Mutations in a nanobody directed at a Rieske domain-containing protein

The site on this Rieske domain-containing protein from Burkholderiaceae posed a problem of mixed chemistry. Its strands and loops placed methionine, isoleucine and valine among amides and charged groups, so a binder had to cover nonpolar surface while accommodating polar neighbors. All structures and binding effects described here were computed, not measured.

Target sequence: MSDIKCTDNVKSWARVDGLSSSATAFPAVAKIGDLRVVILDTGNGLRGVELACPHMKAPMSNGIMMGQGTMVRCPKHNFIFRLSDGKGVNCVGLNLKVYEVRRDGDGVEVLV

Starting nanobody sequence: EVQLVESGGGLVQPGGSLRLSCAASGRTSRIYFMGWFRQAPGQEREFVALINWGSGSPDYSDSAKGRFTISRDNAKNTVYLQMNSLKPEDTGVYFCAAILRDPDGTMYWGQGTQVTVSS

Structure prediction before any mutation:
């Protein structure tokens, strides 16, 4: 009766249909079921962020990479988020959900 | 524990130029980025420019690109913003900011310096 949350804590790698690690121009929007993840090329690997900015839901597909790939900026109100943990830099209390992303062969996978 | 003091604001005509300076003091060894934000009355602070303290690589807002240049002098713990081709919409209080390397991303702000662009 008490193990019903084991699967909820287990993340798994999901392949993103229609994306190629070699051919895709990033940023690109990954669709994983109902989830929408913007995949960014940081220059030191791929990183994912939720599509909707936590402030006013502006699409992070329009986000601007900053800090040599360590931060992303929402262009609507210029809020800046760290890609390592999603914390807002100039917007205390706002957090952007971030995802691990990897290349696997020619494919792209997101840890969900 | 980081203190930031801005200078160089003022009144200028459209098309004019200003150079802002911001000197950092205190526990400056953890500074990761320094930069400039601005705030017009009734609005949130808007990103203008940021510079990586170690590498000197800059980032600019769309409104700043091509008109503003951020630079730094590590020996003086000072960041500069050269603002050219100023427009009335650049009017606001310009705040110096420092972002530290700690896990919480602590940000320090200066007191601000007023920039007014009007004829």
């Amino acid at each position: 009766m008490s193990d019903i949350k084991c699967t909820d804590n287990v993340k798994s790698w999901a392949r993103v249909d229609g994306l190629s690690s070699s051919a895709t121009a990033f940023p690109a929007v990954a669709k994983i079921g109902d989830l929408r993840v913007v995949i960014l090329d940081t220059g030191n690997g791929l990183r994912g962020v939720e599509l909707a900015c936590p402030h006013m839901k502006a699409p992070m597909s329009n986000g601007i990479m900053m800090g040599q790939g360590t931060m992303v900026r929402c262009p609507k109100h210029n809020f800046i988020f760290r890609l390592s943990d999603g914390k807002g830099v100039n917007c205390v209390g706002l957090n952007l959900k971030v995802y691990e992303v990897r290349r696997d062969g020619d494919g792209v996978e997101v840890l969900v | 524990e980081v203190q930031l003091v801005e200078s160089g604001g003022g009144l200028v005509q459209p098309g004019g130029s200003l150079r802002l300076s911001c000197a950092a003091s205190g526990r400056t060894s953890r500074i990761y980025f320094m930069g400039w934000f601005r705030q017009a009355p009734g609005q949130e602070r808007e990103f203008v420019a940021l510079i990586n303290w170690g590498s000197g690589s800059p980032d600019y807002s769309d409104s700043a690109k091509g008109r503003f240049t951020i630079s730094r002098d590590n020996a003086k713990n000072t960041v500069y913003l050269q603002m050219n081709s100023l427009k009335p919409e650049d009017t606001g209080v310009y705040f110096c900011a420092a972002i530290l390397r700690d896990p919480d991303g602590t940000m320090y702000w200066g007191q601000g310096t007023q920039v007014t662009v009007s004829s």

Numbering is sequential along each chain. Every mutation was in the nanobody, and each trial was compared with the baseline, the best design up to that point.

The first trial combined F33L in CDR1 with S57N in CDR2. Phe33 had rested against target Gly67 and Met71, and Ser57 against target Gln68. Predicted recognition of the target was poorer. The variant could not be placed reliably, leaving its contacts unknown.

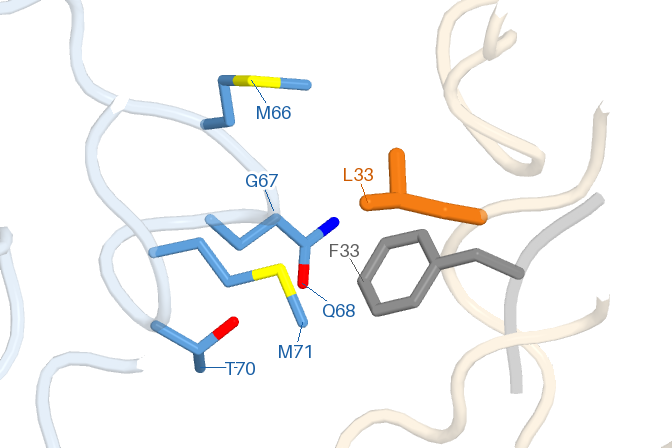
F33L near target Gly67 and Met71, with the old side chain gray, the new one orange and target residues blue. These views use one predicted model apiece and draw its polar contacts as dashes; the discussion ignores those that don't recur across predictions.

Next came Y32E and D59F. Tyr32 in CDR1 had grazed target Thr70, while Asp59 in CDR2 touched target Met66 and hydrogen-bonded to the Gly67 backbone. Predicted binding went down. No dependable complex emerged, and the two effects could not be separated.

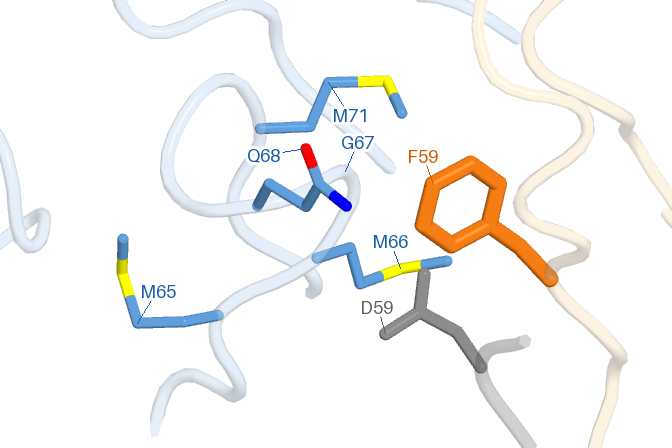
D59F beside target Met66 and Gly67.

D104G removed a CDR3 side chain that lightly touched target Arg82 and Lys87. It made predicted binding weaker. With the binding geometry uncertain, contacts offered no explanation.

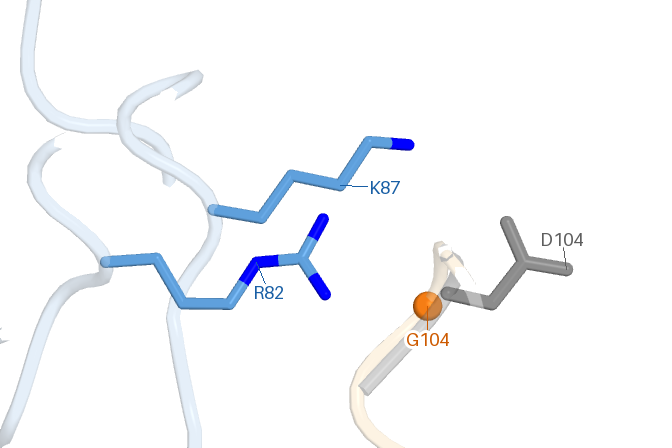
D104G near target Arg82 and Lys87.

L100F and D104Y put aromatic rings in CDR3, replacing Leu100, which had no persistent target contact, and the same aspartate. The binder was expected to attach less firmly. Its position on the target was unresolved, as was the role of either ring.

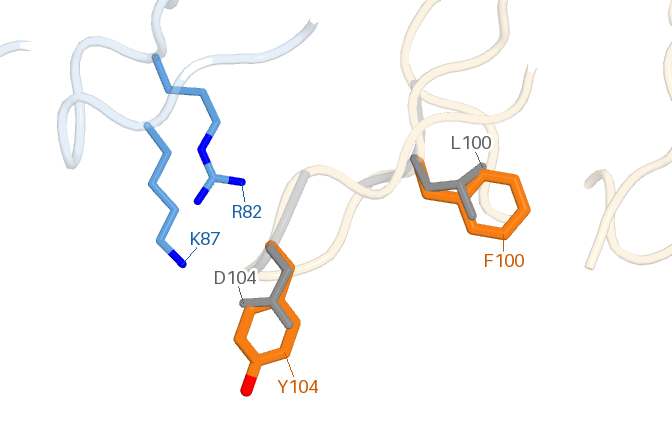
L100F and D104Y overlaid on the earlier pose, with target Arg82 and Lys87.

L50I was paired with P103F. Leu50 in CDR2 had leaned on target Met66, and the backbone of Pro103 in CDR3 hydrogen-bonded to target Arg82. The modelled complex was less tight than the baseline. Its arrangement was uncertain, although branching at 50 or losing proline's rigidity could have altered the fit.

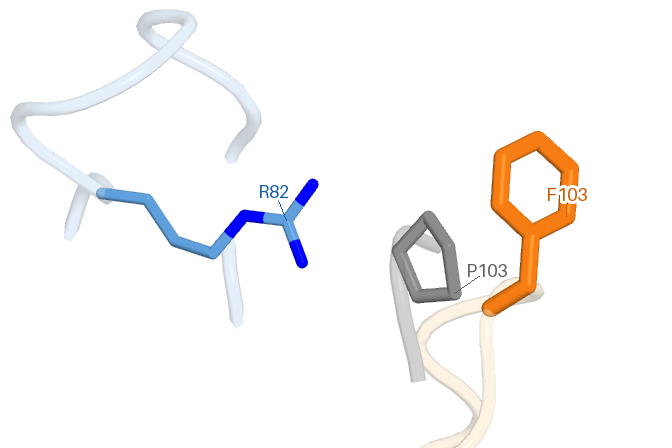
P103F overlaid on the earlier pose, with target Arg82.

D104W and M107Y enlarged two CDR3 residues, the peripheral Asp104 and Met107, which lay against target Val89 and Asn90. Computed recognition was poorer. No credible placement was found, so crowding by the rings remained conjecture.

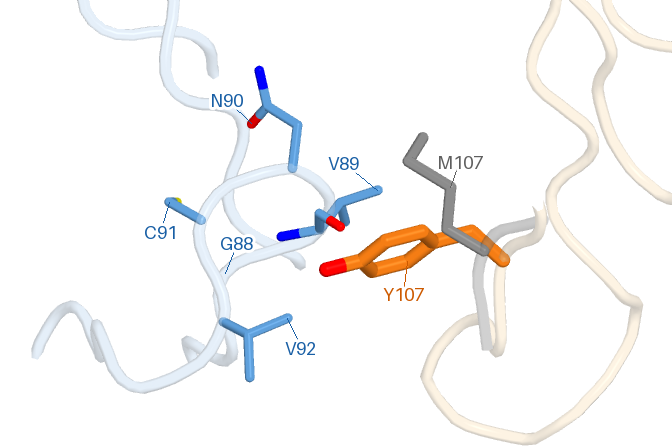
M107Y overlaid on the earlier pose, with target Val89 and Asn90.

In CDR2, N52Q lengthened a residue that touched and hydrogen-bonded to target Gln68, while S55L replaced one with no lasting contact. Predicted binding fell. The longer amide may have been misaligned with its partner, but no trustworthy structure showed this.

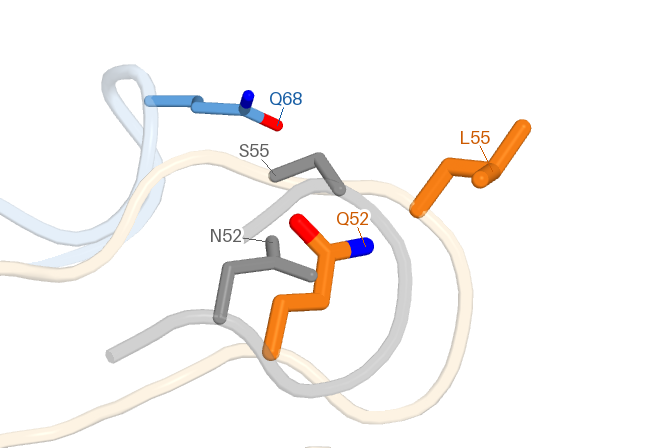
N52Q and S55L near target Gln68.

F33L was then combined with N52D, changing the ring beside target Gly67 and Met71 and the amide bonded to target Gln68. The pair weakened predicted binding. The complex was poorly defined, and either the lost ring or the new charge might have been responsible.

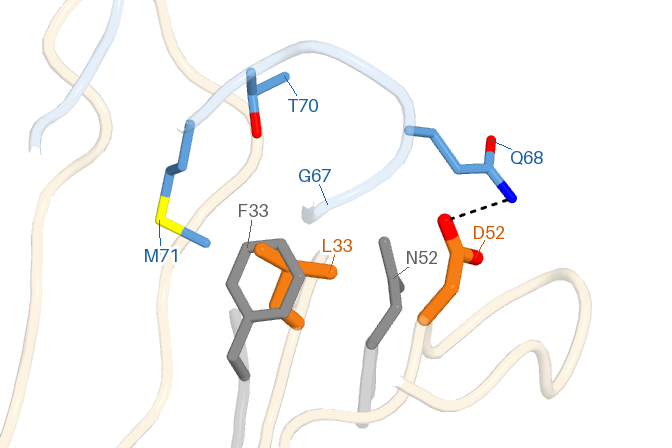
F33L and N52D near target Gly67, Gln68 and Met71.

D59F alone replaced the aspartate that met target Met66 and Gly67. This binder was predicted to hold the target less firmly. Although no reliable structure resulted, a phenyl ring cannot accept the aspartate's hydrogen bond, which offered a plausible cause.

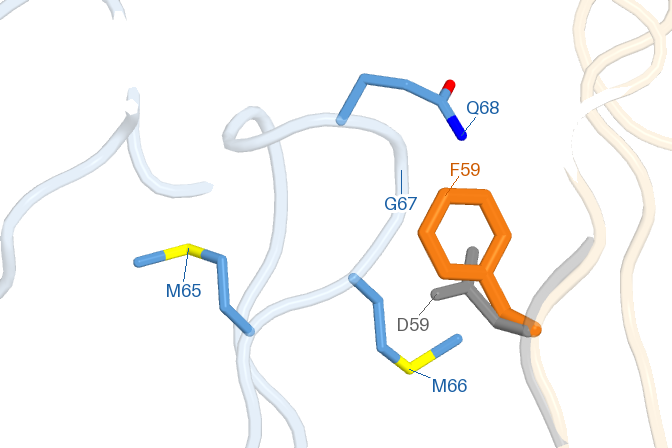
D59F overlaid on the earlier pose, with target Met66 and Gly67.

S57I exchanged the small hydroxyl side chain against target Gln68 for a branched hydrocarbon. The complex was predicted to be far tighter, and this variant became the baseline. Ile57 still met Gln68, and binder Ile99 gained contact with target Met71. Isoleucine probably covered the glutamine's methylene groups better than serine, or the asparagine tried earlier alongside F33L.

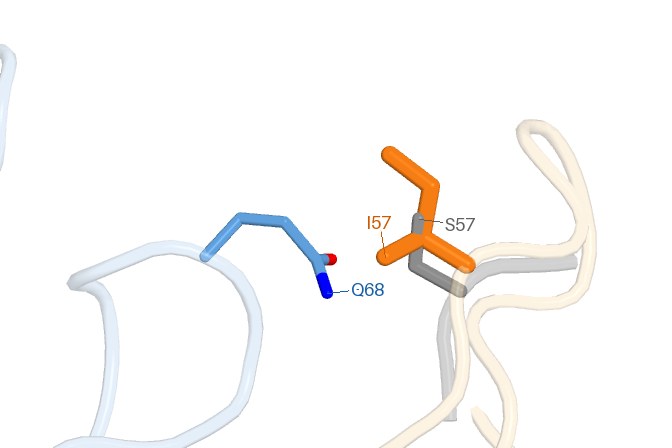
S57I beside target Gln68.

Y32Q and I99L followed. Tyr32 had only brushed target Thr70, whereas Ile99 in CDR3 contacted target Met71 and Val89. Predicted recognition was better, and both mutations were carried forward. Gln32 made no persistent contact, Leu99 kept only Val89, and binder Met107 picked up contact with target Asn90. CDR3 may have settled more favorably, but neither mutation could be credited alone.

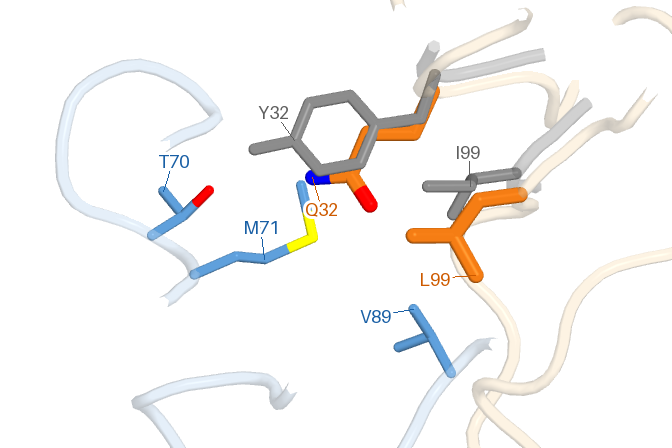
I99L and Y32Q near target Thr70, Met71 and Val89.

D104Y was next tested with G105N. In this baseline, the Asp104 backbone hydrogen-bonded to target Lys87, and Gly105 skimmed target Arg82, Lys87, Gly88 and Val89. Computed binding declined. Tyr104 had no stable contact, while Asn105 pressed against Arg82. The added bulk may have shifted the loop, costing the Lys87 bond.

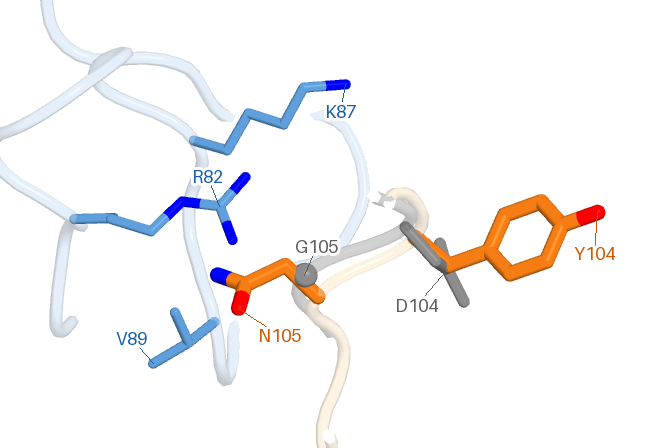
D104Y and G105N near target Arg82, Lys87 and Val89.

L50V shortened the side chain resting on target Met66. It made predicted binding weaker. Val50 hardly reached Met66, binder Phe47 lost target Asn78, and binder Met107 lost both its backbone hydrogen bond with target Val89 and its contact with Asn90. Binder Asp102 gained a hydrogen bond to target Ser84 but approached the like-charged Asp85. Poorer filling beside Met66 apparently disturbed the wider interface.

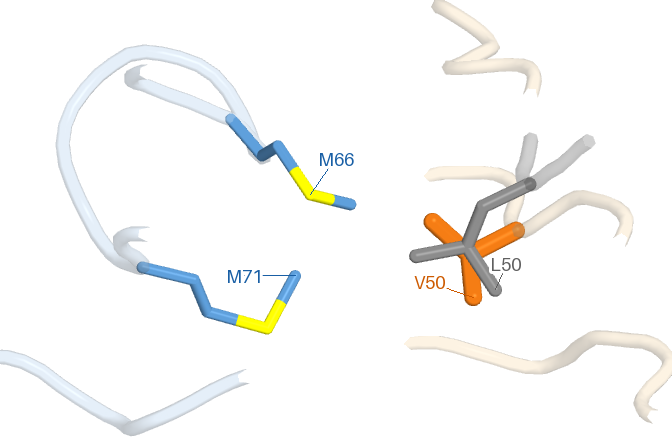
L50V near target Met66 and Met71.

F33L and G105A altered the ring against target Gly67 and Met71 and the glycine skimming target Arg82 and Lys87 through Val89. The binder was expected to attach far less firmly. Leu33 retained only Met71, and Ala105 touched Lys87. Binder Ser55 gained a hydrogen bond to target Gln68, but binder Leu50 lost Met66 and Met107 lost Asn90. Reduced coverage at 33, a methyl crowding the loop at 105, or both may have unseated the binder.

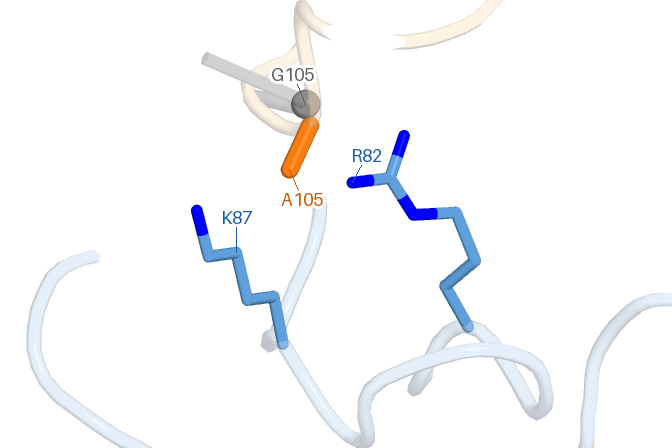
G105A near target Arg82 and Lys87.

R30S and D104G replaced Arg30 in CDR1, which lacked sustained target contact, and Asp104, whose backbone bonded to target Lys87. The modelled complex was tighter than the baseline, and both were kept. Ser30 likewise made no regular contact, and Gly104 only grazed target Arg82, Asp85 and Lys87. However, the binder's Gly105 backbone now hydrogen-bonded to Arg82, and its Thr106 settled against Lys87 and Val89. Glycine may have let the loop lie closer. Because D104G alone had been unfavorable in the starting design, any benefit presumably depended on R30S or the intervening mutations.

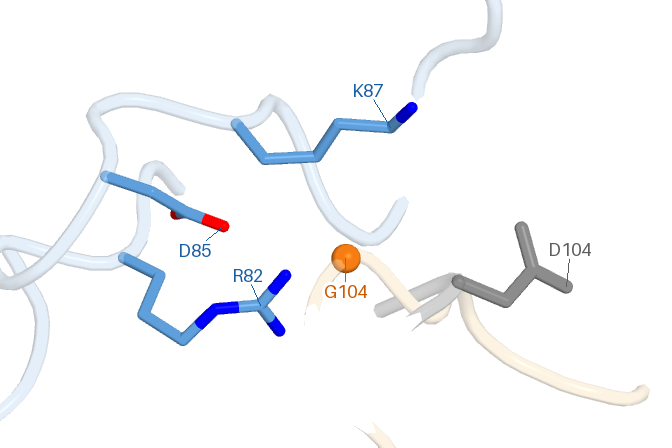
D104G near target Arg82, Asp85 and Lys87.

D59L replaced the aspartate at target Met66 and Gly67 with a nonpolar residue of similar shape. Predicted recognition was far poorer. No reliable complex was obtained, but the failure of both leucine and phenylalanine suggested that the hydrogen bond to Gly67 mattered more than extra nonpolar surface.

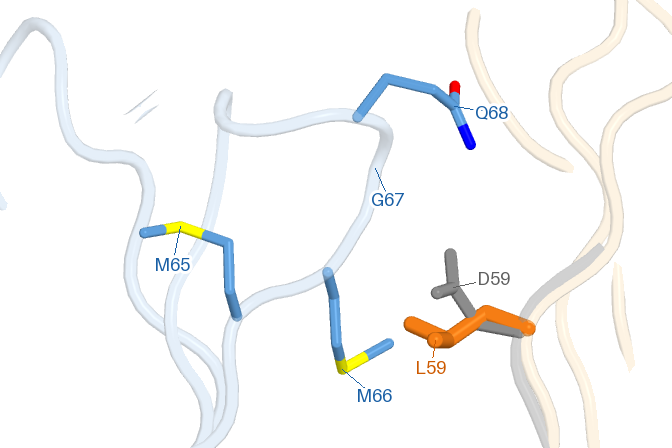
D59L overlaid on the earlier pose, with target Met66 and Gly67.

The best design carried R30S, Y32Q, S57I, I99L and D104G. Its interface was modelled with confidence, and its predicted binding was far better than that of the starting nanobody.

Final nanobody sequence: EVQLVESGGGLVQPGGSLRLSCAASGRTSSIQFMGWFRQAPGQEREFVALINWGSGIPDYSDSAKGRFTISRDNAKNTVYLQMNSLKPEDTGVYFCAALLRDPGGTMYWGQGTQVTVSS

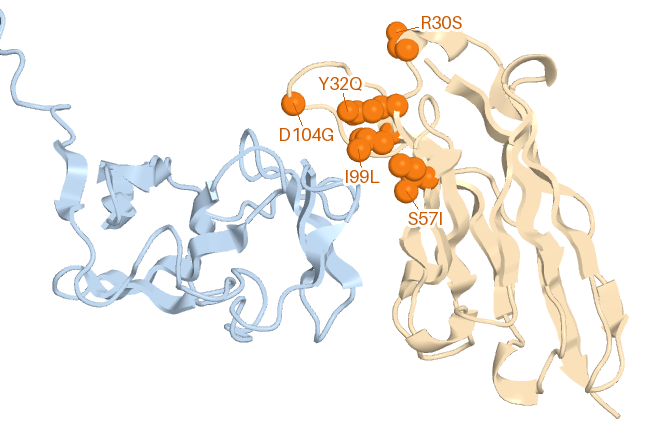
The final complex, with the target pale blue, the binder pale orange and side chains differing from the start as orange spheres.

Overall, the predictions favored nonpolar coverage secured by a few hydrogen bonds. Around target Met66, Gly67, Gln68 and Met71, they favored binder Leu50 for its reach, hydrophobic Ile57 against the glutamine, and Asp59 to bond with the backbone. Phe33 and the hydrogen-bonding Asn52 were also retained, although they were only ever changed in pairs with other residues. The framework aromatics were never varied: Phe47 covered target Met66, Arg73, Asn78 and Ile80, Phe37 met Ile80 and Asn90, and Trp109 met Asn90.

In CDR3, the predictions favored Leu99, Thr106 and Met107 around target Val89, with backbone hydrogen bonds from Gly105 to target Arg82 and from Met107 to Val89. Glycine at 104 was favored only in the later combination. They argued against nonpolar replacements at 59 and shortening at 50 and, less certainly because the mutations were paired, against leucine at 33, aromatic rings at 104 and side chains at 105.